# Fitting an antibody to a viral glutaredoxin

How does a binder cover a hydrophobic patch that is surrounded by charge? Burying nonpolar surface is favorable, but taking water away from the neighboring lysines and polar groups has a cost. That is the problem posed by this site on glutaredoxin from Atlauavirus.

Here is the target: MYTLYSKLNCSHCKAIENVFDLKNIPYTKKTLGLDFTKVEFMEQFGRTTFPRVVSNEGVVLGGASETVKILKEQGIL

And here is the starting antibody Fv: VH: QVQLVQSGAEVKKPGASVKVSCKVSGYSLSDFNIHWVRQAPGKGLEWMGGFYDYIEGPIYAQKFQGRVTMTEDTSTDTAYMELSSLRSEDTAVYYCATLVVNEYPDGDSAPWGQGTLVTVSS VL: QSVVTQPPSVSAAPGQKVTISCSGSSSDVRYFLMSWYQQLPGTAPKLLIYDNNKRLSGIPDRFSGSKSGTSATLGITGLQTGDEADYYCGTFDIFENADVFGGGTKLTVL

Modelled complex:
């Protein structure tokens, strides 16, 4: 199970969500302004971009492209 | 209603640079991710690069890496694309555009600018 | 190396239906969200369809989109002479972290 840190009107967020949905990969989506603040995001991830994907073990996989590359290397995609 | 209004046509010599502007009106530039797409005469659309939410700086298409600079000035709600070391094959109409649908109370939108013709000739 | 390809042209008579394909060059394309754009002569492109099958606000329902595996299709019914344009598919390639367009399809309404 992954945690997707996302925001509204975010193309990379939509892209990784589509990948997770198509492969039936379980995830929880957290949305900026509903589930966390910009300050909380920066405290957890630093100065970086949306989305952020975190594994069940708490490992930050990165953004959309980094995540799908990891999943492909792992044979999940 | 959001509109993207671009600067006028330009004629350049090989080796020069061009900087095209794209002004957002109706909404703040910070609400949009501006991308740049060009189209050579009689040819298809070619993505050059663009901005994404909370990314520090733009992402450039590999073909243009090293020749293109995309910037934004939120005080004037204007995005810019600068292409250097121009060659004749850079002759094209250059568009600014949003490639993600923006949802607003008055409707969803994905506007394109009217285009800016850049002609590179000796 | 085009990530997606389109036929260079299609034609049909007024009132007929036409489809325009956008075919992925690799299996990676099965993961992409496809958009469709109309470019009338001398004008900027206009988004018609996004997220494979969603119409942008104000686009007539005679325009439709679909995607199955690595292939996407734009459907246009009740063709009008004003539909004569170039049509492009476009998508974000999540693996290469880049936006891409198909080569375009010229629709002629005879």
């Amino acid at each position: 199970m992954y945690t997707l840190y996302s925001k509204l009107n975010c193309s990379h967020c939509k892209a990784i969500e589509n990948v997770f949905d198509l492969k039936n990969i379980p995830y929880t989506k957290k949305t900026l302004g509903l589930d966390f603040t910009k300050v909380e995001f920066m405290e957890q991830f630093g100065r970086t971009t949306f989305p952020r994907v975190v594994s069940n073990e708490g490992v930050v996989l990165g953004g959309a492209s980094e995540t799908v590359k990891i999943l492909k290397e792992q044979g999940i995609l | 209603q959001v509109q993207l209004v671009q600067s006028g046509a330009e004629v350049k010599k090989p080796g020069a640079s061009v900087k095209v502007s794209c002004k957002v009106s109706g909404y703040s530039l910070s609400d949009f991710n501006i991308h740049w797409v060009r189209q050579a005469p009689g040819k298809g659309l070619e993505w050059m690069g663009g901005f994404y939410d909370y990314i520090e700086g733009p992402i450039y298409a590999q073909k243009f890496q090293g020749r293109v600079t995309m910037t934004e000035d939120t005080s004037t709600d204007t995005a810019y694309m600068e292409l250097s070391s121009l060659r004749s094959e850079d002759t094209a109409v250059y568009y600014c555009a949003t490639l993600v649908v923006n949802e607003y109370p008055d409707g969803d939108s994905a506007p394109w600018g009217q285009g800016t013709l850049v002609t590179v000739s000796s | 190396q085009s990530v997606v390809t389109q036929p260079p042209s299609v034609s049909a008579a007024p009132g007929q239906k036409v489809t325009i394909s956008c075919s992925g060059s690799s299996s990676d394309v099965r993961y992409f969200l496809m958009s469709w754009y109309q470019q009338l002569p001398g004008t900027a492109p206009k988004l018609l369809i996004y997220d494979n099958n969603k119409r942008l606000s104000g686009i007539p329902d005679r325009f439709s989109g679909s995607k199955s595996g690595t292939s996407a299709t734009l459907g246009i019914t009740g063709l009008q002479t004003g539909d004569e344009a170039d049509y492009y598919c476009g998508t974000f390639d999540i693996f290469e972290n880049a936006d891409v367009f198909g080569g375009g399809t010229k629709l002629t309404v005879l």

Every structure and outcome that follows comes from computation, with nothing measured at the bench. HC and LC are the binder's heavy and light chains, numbered sequentially rather than by an antibody scheme. Each candidate is built on the best design so far, which we call the template.

## HC N to V at position 102

Consider this edit in CDR-H3: relative to the template, predicted affinity is neither raised nor lowered. The asparagine grazes target N9, and valine rests against it more fully, but the closer fit brings no clear benefit. We keep the template.

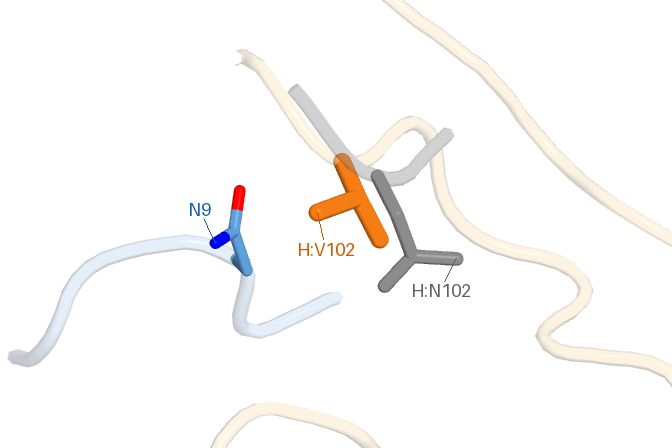
HC N to V at position 102 beside target N9, with the old side chain gray, the new one orange and the target blue. In every panel, a dashed line is a polar contact in that particular model; the text follows the consensus of the predictions, so the two can differ.

## HC V to T at position 100

If you make this edit, predicted binding goes up. Valine lies against target S11. Threonine, similar in size but carrying a hydroxyl, hydrogen-bonds to S11 and also contacts target N9 and C10. That polar match probably explains the gain, which comes even as HC Y54 loses contact with target K7. HC T100 joins the template.

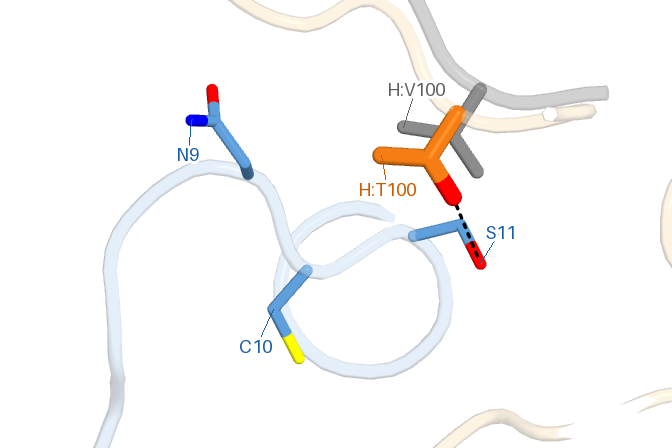
HC V to T at position 100, with target N9, C10 and S11.

## HC Y to F at position 52 and I to G at 55; LC D to Y at 28 and N to D at 97

With these edits, predicted binding comes out about equal to the template's. HC F52 still meets target H12, and LC D97 still meets target S65. HC G55 gives up target R47 and T48, while LC Y28 trades a salt bridge to target K72 for a hydrogen bond and packing. The effects may cancel, or each may be small. None is kept.

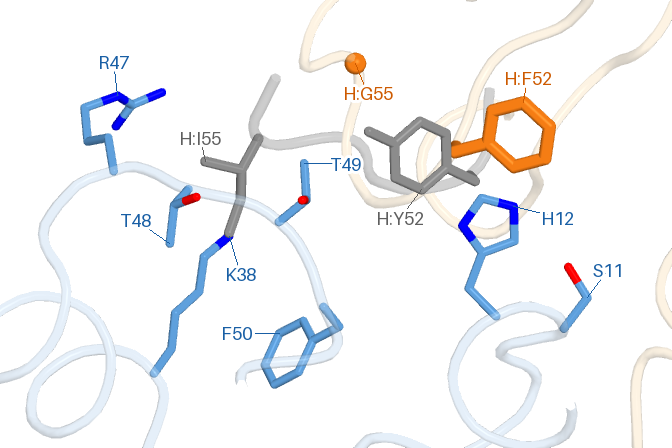
HC Y to F at position 52 and I to G at 55, near target H12, R47 and T48.

## LC F to M at position 95

When this edit is modeled, the complex is strongly destabilized. The CDR-L3 phenylalanine lies against target V68, K72 and L77, with a backbone hydrogen bond to S65. Methionine retains only V68 and K72. Both side chains are hydrophobic, so the ring's breadth and rigidity seem to matter. Phenylalanine stays.

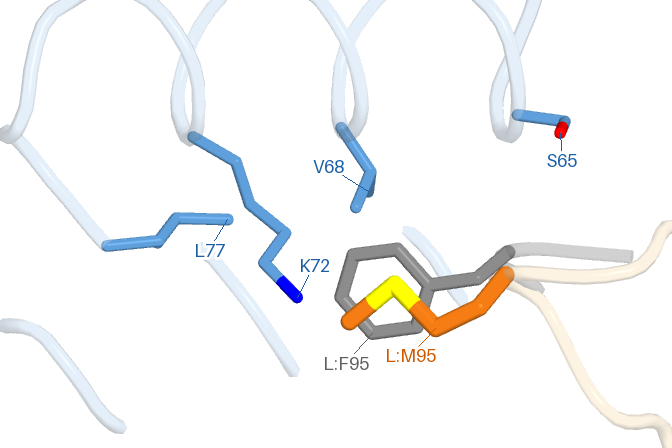
LC F to M at position 95, with target S65, V68, K72 and L77.

## HC Y to D at position 52 and E to D at 56; LC D to E at 28

Take these together, and predicted affinity is raised. HC D52 keeps the tyrosine's contact with target H12, adds a hydrogen bond to it, and reaches target T49. HC D56 brushes target R47 and T49, where glutamate has no steady partner, and LC E28 preserves the salt bridge to target K72. Pairing a carboxylate with histidine is a plausible source of the gain, though it is not tested alone. All three edits enter the template.

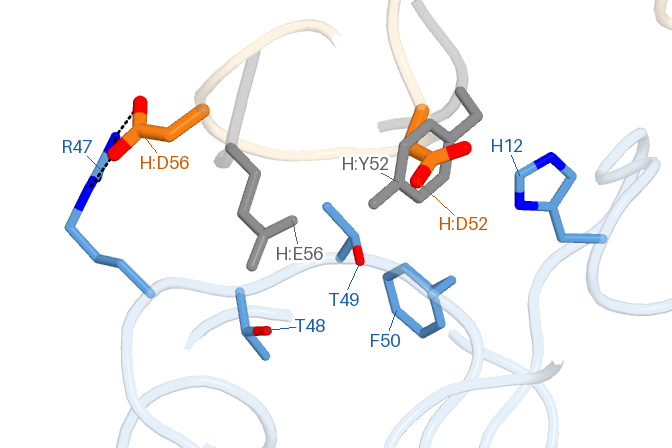
HC Y to D at position 52 and E to D at 56, near target H12, R47 and T49.

## HC Y to P at position 54 and N to V at 102; LC R to E at 30 and F to L at 92

If you make these edits, predicted binding stays put. HC P54 lets go of target K38 and F50, while HC V102 remains on target N9. LC E30 removes a positive charge near target K23, and LC L92 covers target S11 and H12 instead of H12 and A15. Less repulsion may offset the lost packing. The template stands.

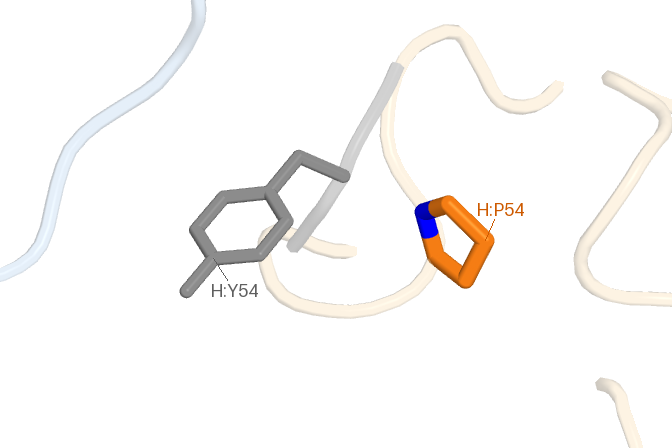
HC Y to P at position 54, with the old binder laid onto the new pose and no target residue close enough to draw.

## HC Y to H at position 104; LC Y to V at 31, D to N at 51 and F to L at 92

With this set, predicted binding comes out far weaker, and the antibody sits in a different pose. In the template, LC Y31 covers target V19, K23 and L77, and LC D51 pairs with target K14. Now LC V31 has no stable partner, while LC N51 and L92 land near target R47. Losing the ring and the salt bridge plausibly unseats the binder, but we cannot apportion blame. We discard the candidate.

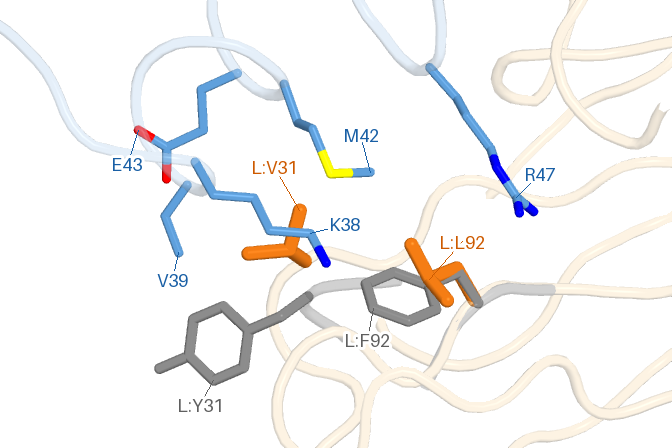
LC Y to V at position 31 and F to L at 92, with the old binder laid onto the new pose near target M42 and R47.

## LC N to D at position 97

When this edit is modeled alone, the complex is essentially unaffected. Amide and carboxylate have similar shapes, and both rest against target S65. The added charge appears to matter little, and the template keeps asparagine.

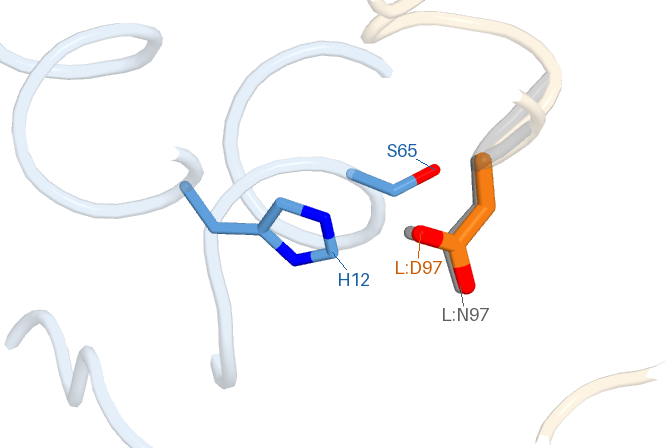
LC N to D at position 97, with target H12 and S65.

## HC D to K at position 56 and T to Q at 100; LC F to N at 92

Consider these edits: predicted affinity is lowered. HC Q100 loses the hydrogen bond to target S11 and only skims that region, suggesting that polarity needs the proper reach. LC N92 hardly meets target H12, and HC K56 finds no lasting contact. With several contacts loosening together, the cause is not isolated. Nothing carries forward.

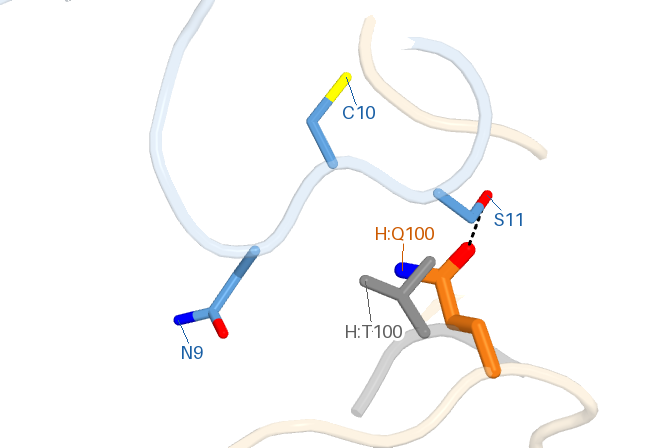
HC T to Q at position 100, with target N9, C10 and S11.

## LC I to N at position 94

If you make this single edit, predicted binding goes down sharply. Isoleucine nestles among target A15, I16, A64 and V68, all nonpolar. With asparagine, the binder cannot be placed reliably. Presumably an amide would have to shed water here without finding partners to replace it. Isoleucine stays.

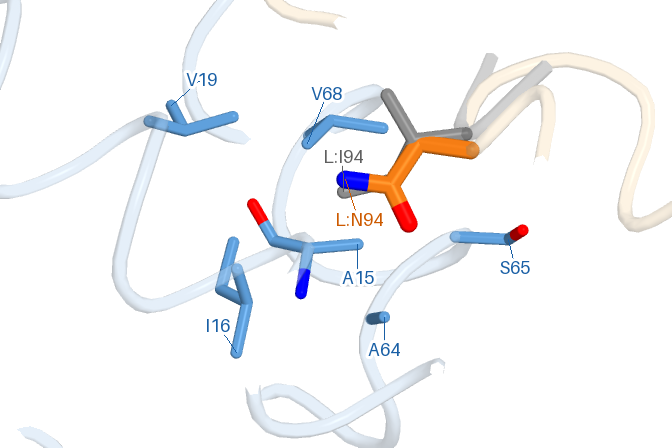
LC I to N at position 94, with target A15, I16, A64 and V68.

## HC D to Q at position 56; LC Y to H at 31 and F to W at 95

With these edits, predicted binding is far weaker than the template's. No dependable pose emerges, so we can reason only from the old contacts. LC Y31 and F95 both lean on target L77, and a more polar ring at one position or a bulkier ring at the other may spoil that fit. The template is unchanged.

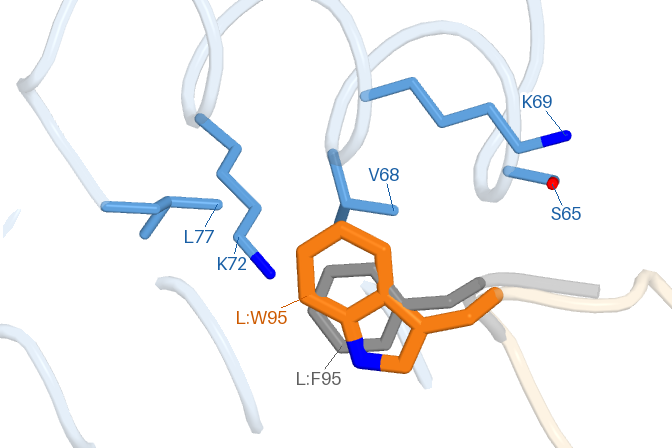
LC F to W at position 95, with target V68, K72 and L77.

## LC F to L at position 92

Modeled on its own, this edit leaves the complex about as stable as before. Leucine holds on to target H12 and exchanges A15 for S11, while LC N97 gains a hydrogen bond to H12. An aromatic ring seems optional here, but without a gain the edit is not adopted.

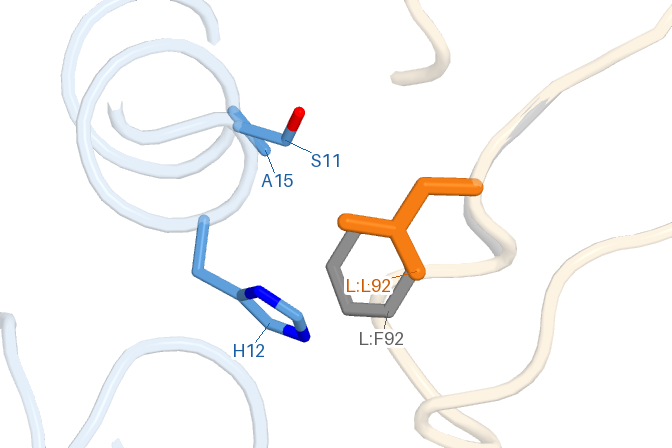
LC F to L at position 92, with target S11, H12 and A15.

## HC D to G at position 56 and Y to V at 104; LC F to R at 32 and L to V at 33

Consider this combination: predicted affinity falls a long way, and the pose becomes uncertain. In the template, LC L33 lies against target K14 and N18, while the other three residues make only glancing contacts. Shortening the leucine or bringing arginine toward a lysine-rich helix could each hurt. We keep the template.

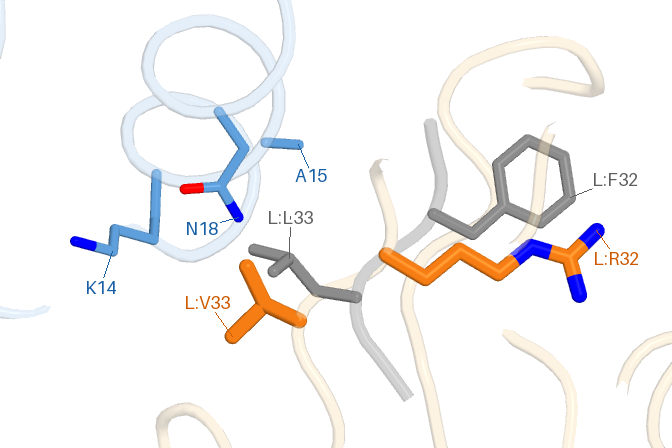
LC F to R at position 32 and L to V at 33, with target K14, A15 and N18.

## LC D to H at position 99

If you make this edit, predicted binding goes down. Neither residue touches the target consistently, so the contacts do not explain the loss. Aspartate stays.

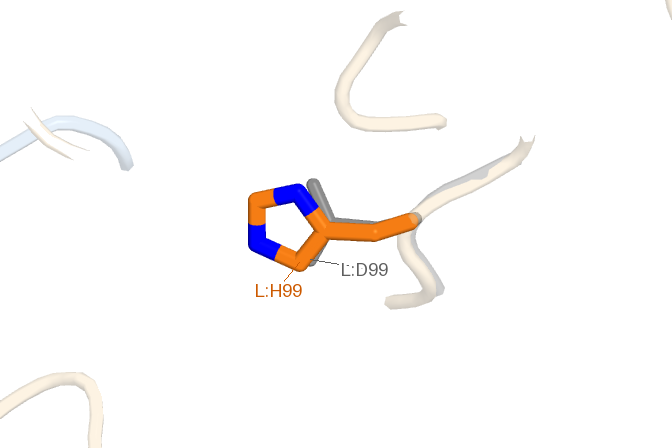
LC D to H at position 99, with no target residue close enough to draw.

## HC D to F at position 52, Y to F at 54 and V to G at 101; LC F to L at 92

With this group, predicted binding comes out weaker. HC F52 touches target H12 but cannot make the aspartate's hydrogen bond. HC T100, next to the new glycine, loses its bond to target S11 and gains one to K14. HC F54 spreads onto target F41 and M42. The disturbed polar pairings may contribute, though no single cause is established. These edits are dropped.

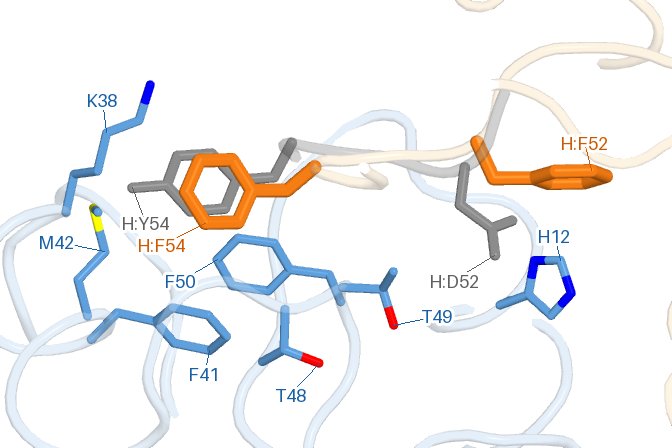
HC D to F at position 52 and Y to F at 54, near target H12, K38, F41 and F50.

## HC Y to F at position 54

When just this edit is modeled, the complex is destabilized. The ring keeps target K38 and F50 and even adds F41 and T48, while LC F95 loses its backbone hydrogen bond to target S65. The local contacts offer no clear reason, and since proline is tolerated here alongside other edits, we cannot call the hydroxyl essential. The template stands.

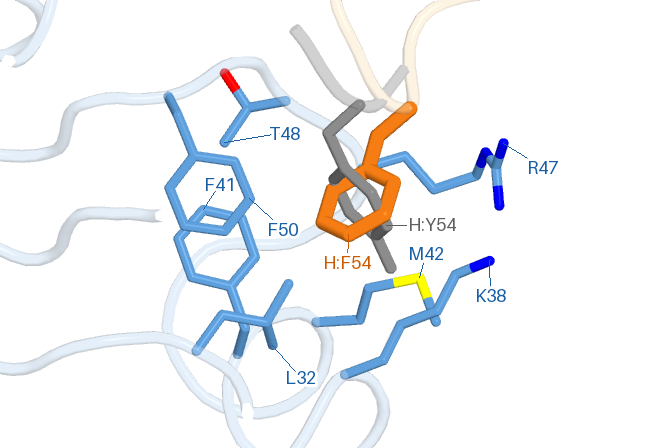
HC Y to F at position 54, with target K38, F41, T48 and F50.

## HC D to W at position 53; LC R to D at 30, F to A at 92 and I to W at 94

Take these edits together, and predicted affinity is greatly lowered. The pose shifts, HC W53 forfeits the salt bridge to target K7, and HC D52 and T100 lose their hydrogen bonds to target H12 and S11. LC W94 still reaches the nonpolar patch but misses target I16, and LC A92 makes only faint contact. The bulky tryptophans may push the interface out of register. None of this is kept.

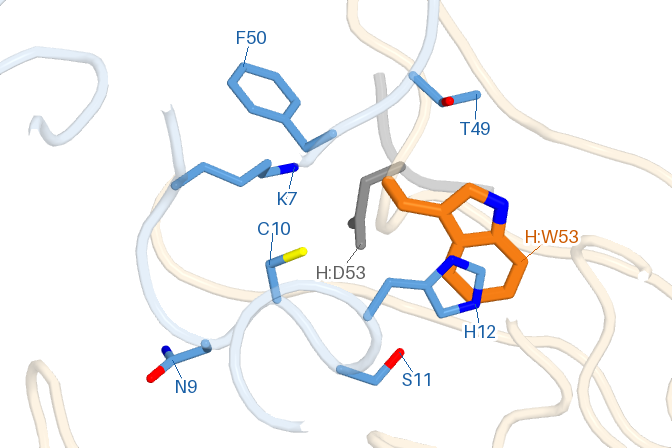
HC D to W at position 53, near target K7, H12, T49 and F50.

## HC Y to V at position 54 and I to A at 55; LC F to L at 92 and N to D at 97

If you make these edits, predicted binding goes up. HC V54 leaves target K38 and F50 for H12 and makes a backbone hydrogen bond to T49, while HC A55 withdraws from target R47 and T48. LC L92 settles on target S11 and H12, and LC D97 hydrogen-bonds to target S65. Nearby, LC F95 gains a backbone bond to target K69 as LC I94 loses its own to S65.

Each LC edit is neutral alone, so the gain may come from the smaller HC side chains letting CDR-H2 reseat, or from the combination. All four edits are adopted.

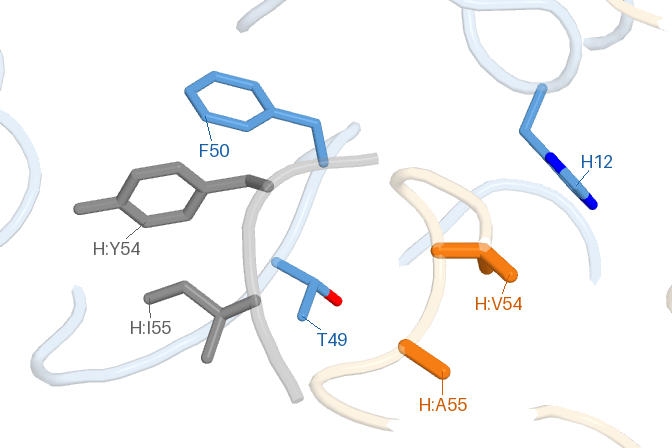
HC Y to V at position 54 and I to A at 55, with the old binder laid onto the new pose near target H12, T49 and F50.

## What this target wants

That last candidate is the best overall, with a confidently modeled interface and predicted binding far stronger than at the start. It carries HC D52, V54, A55, D56 and T100, together with LC E28, L92 and D97.

Here is its sequence: VH: QVQLVQSGAEVKKPGASVKVSCKVSGYSLSDFNIHWVRQAPGKGLEWMGGFDDVADGPIYAQKFQGRVTMTEDTSTDTAYMELSSLRSEDTAVYYCATLTVNEYPDGDSAPWGQGTLVTVSS VL: QSVVTQPPSVSAAPGQKVTISCSGSSSEVRYFLMSWYQQLPGTAPKLLIYDNNKRLSGIPDRFSGSKSGTSATLGITGLQTGDEADYYCGTLDIFEDADVFGGGTKLTVL

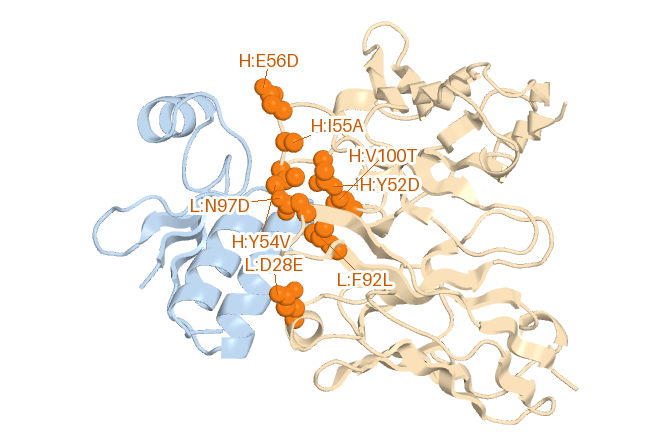
The final complex, with the target pale blue, the binder pale orange and side chains that differ from the start as orange spheres.

The predictions favor a closely fitted hydrophobic center supplied by the light chain. That means isoleucine at LC 94 among target A15, I16, A64 and V68, and phenylalanine at LC 95 against target V68 and K72. LC Y31 and L33 extend the packing, although the evidence for them comes only from combined edits.

Around that center, the favored design meets lysines with acids: HC D53 with target K7, LC D51 with target K14, and LC E28 with target K72. It also places short polar side chains against polar partners, with HC T100 at target S11 and, less certainly, HC D52 at target H12. Smaller residues at HC 54 and 55 do well in combination. LC 92 accepts leucine or phenylalanine, and LC 97 accepts asparagine or aspartate.

The predictions argue against an amide at LC 94, methionine at LC 95, phenylalanine at HC 54 and histidine at LC 99. They also disfavor combinations that crowd the interface with tryptophan or give up the salt bridges to target K7 and K14. What they reward is preserving the hydrophobic fit while refining the contacts around it.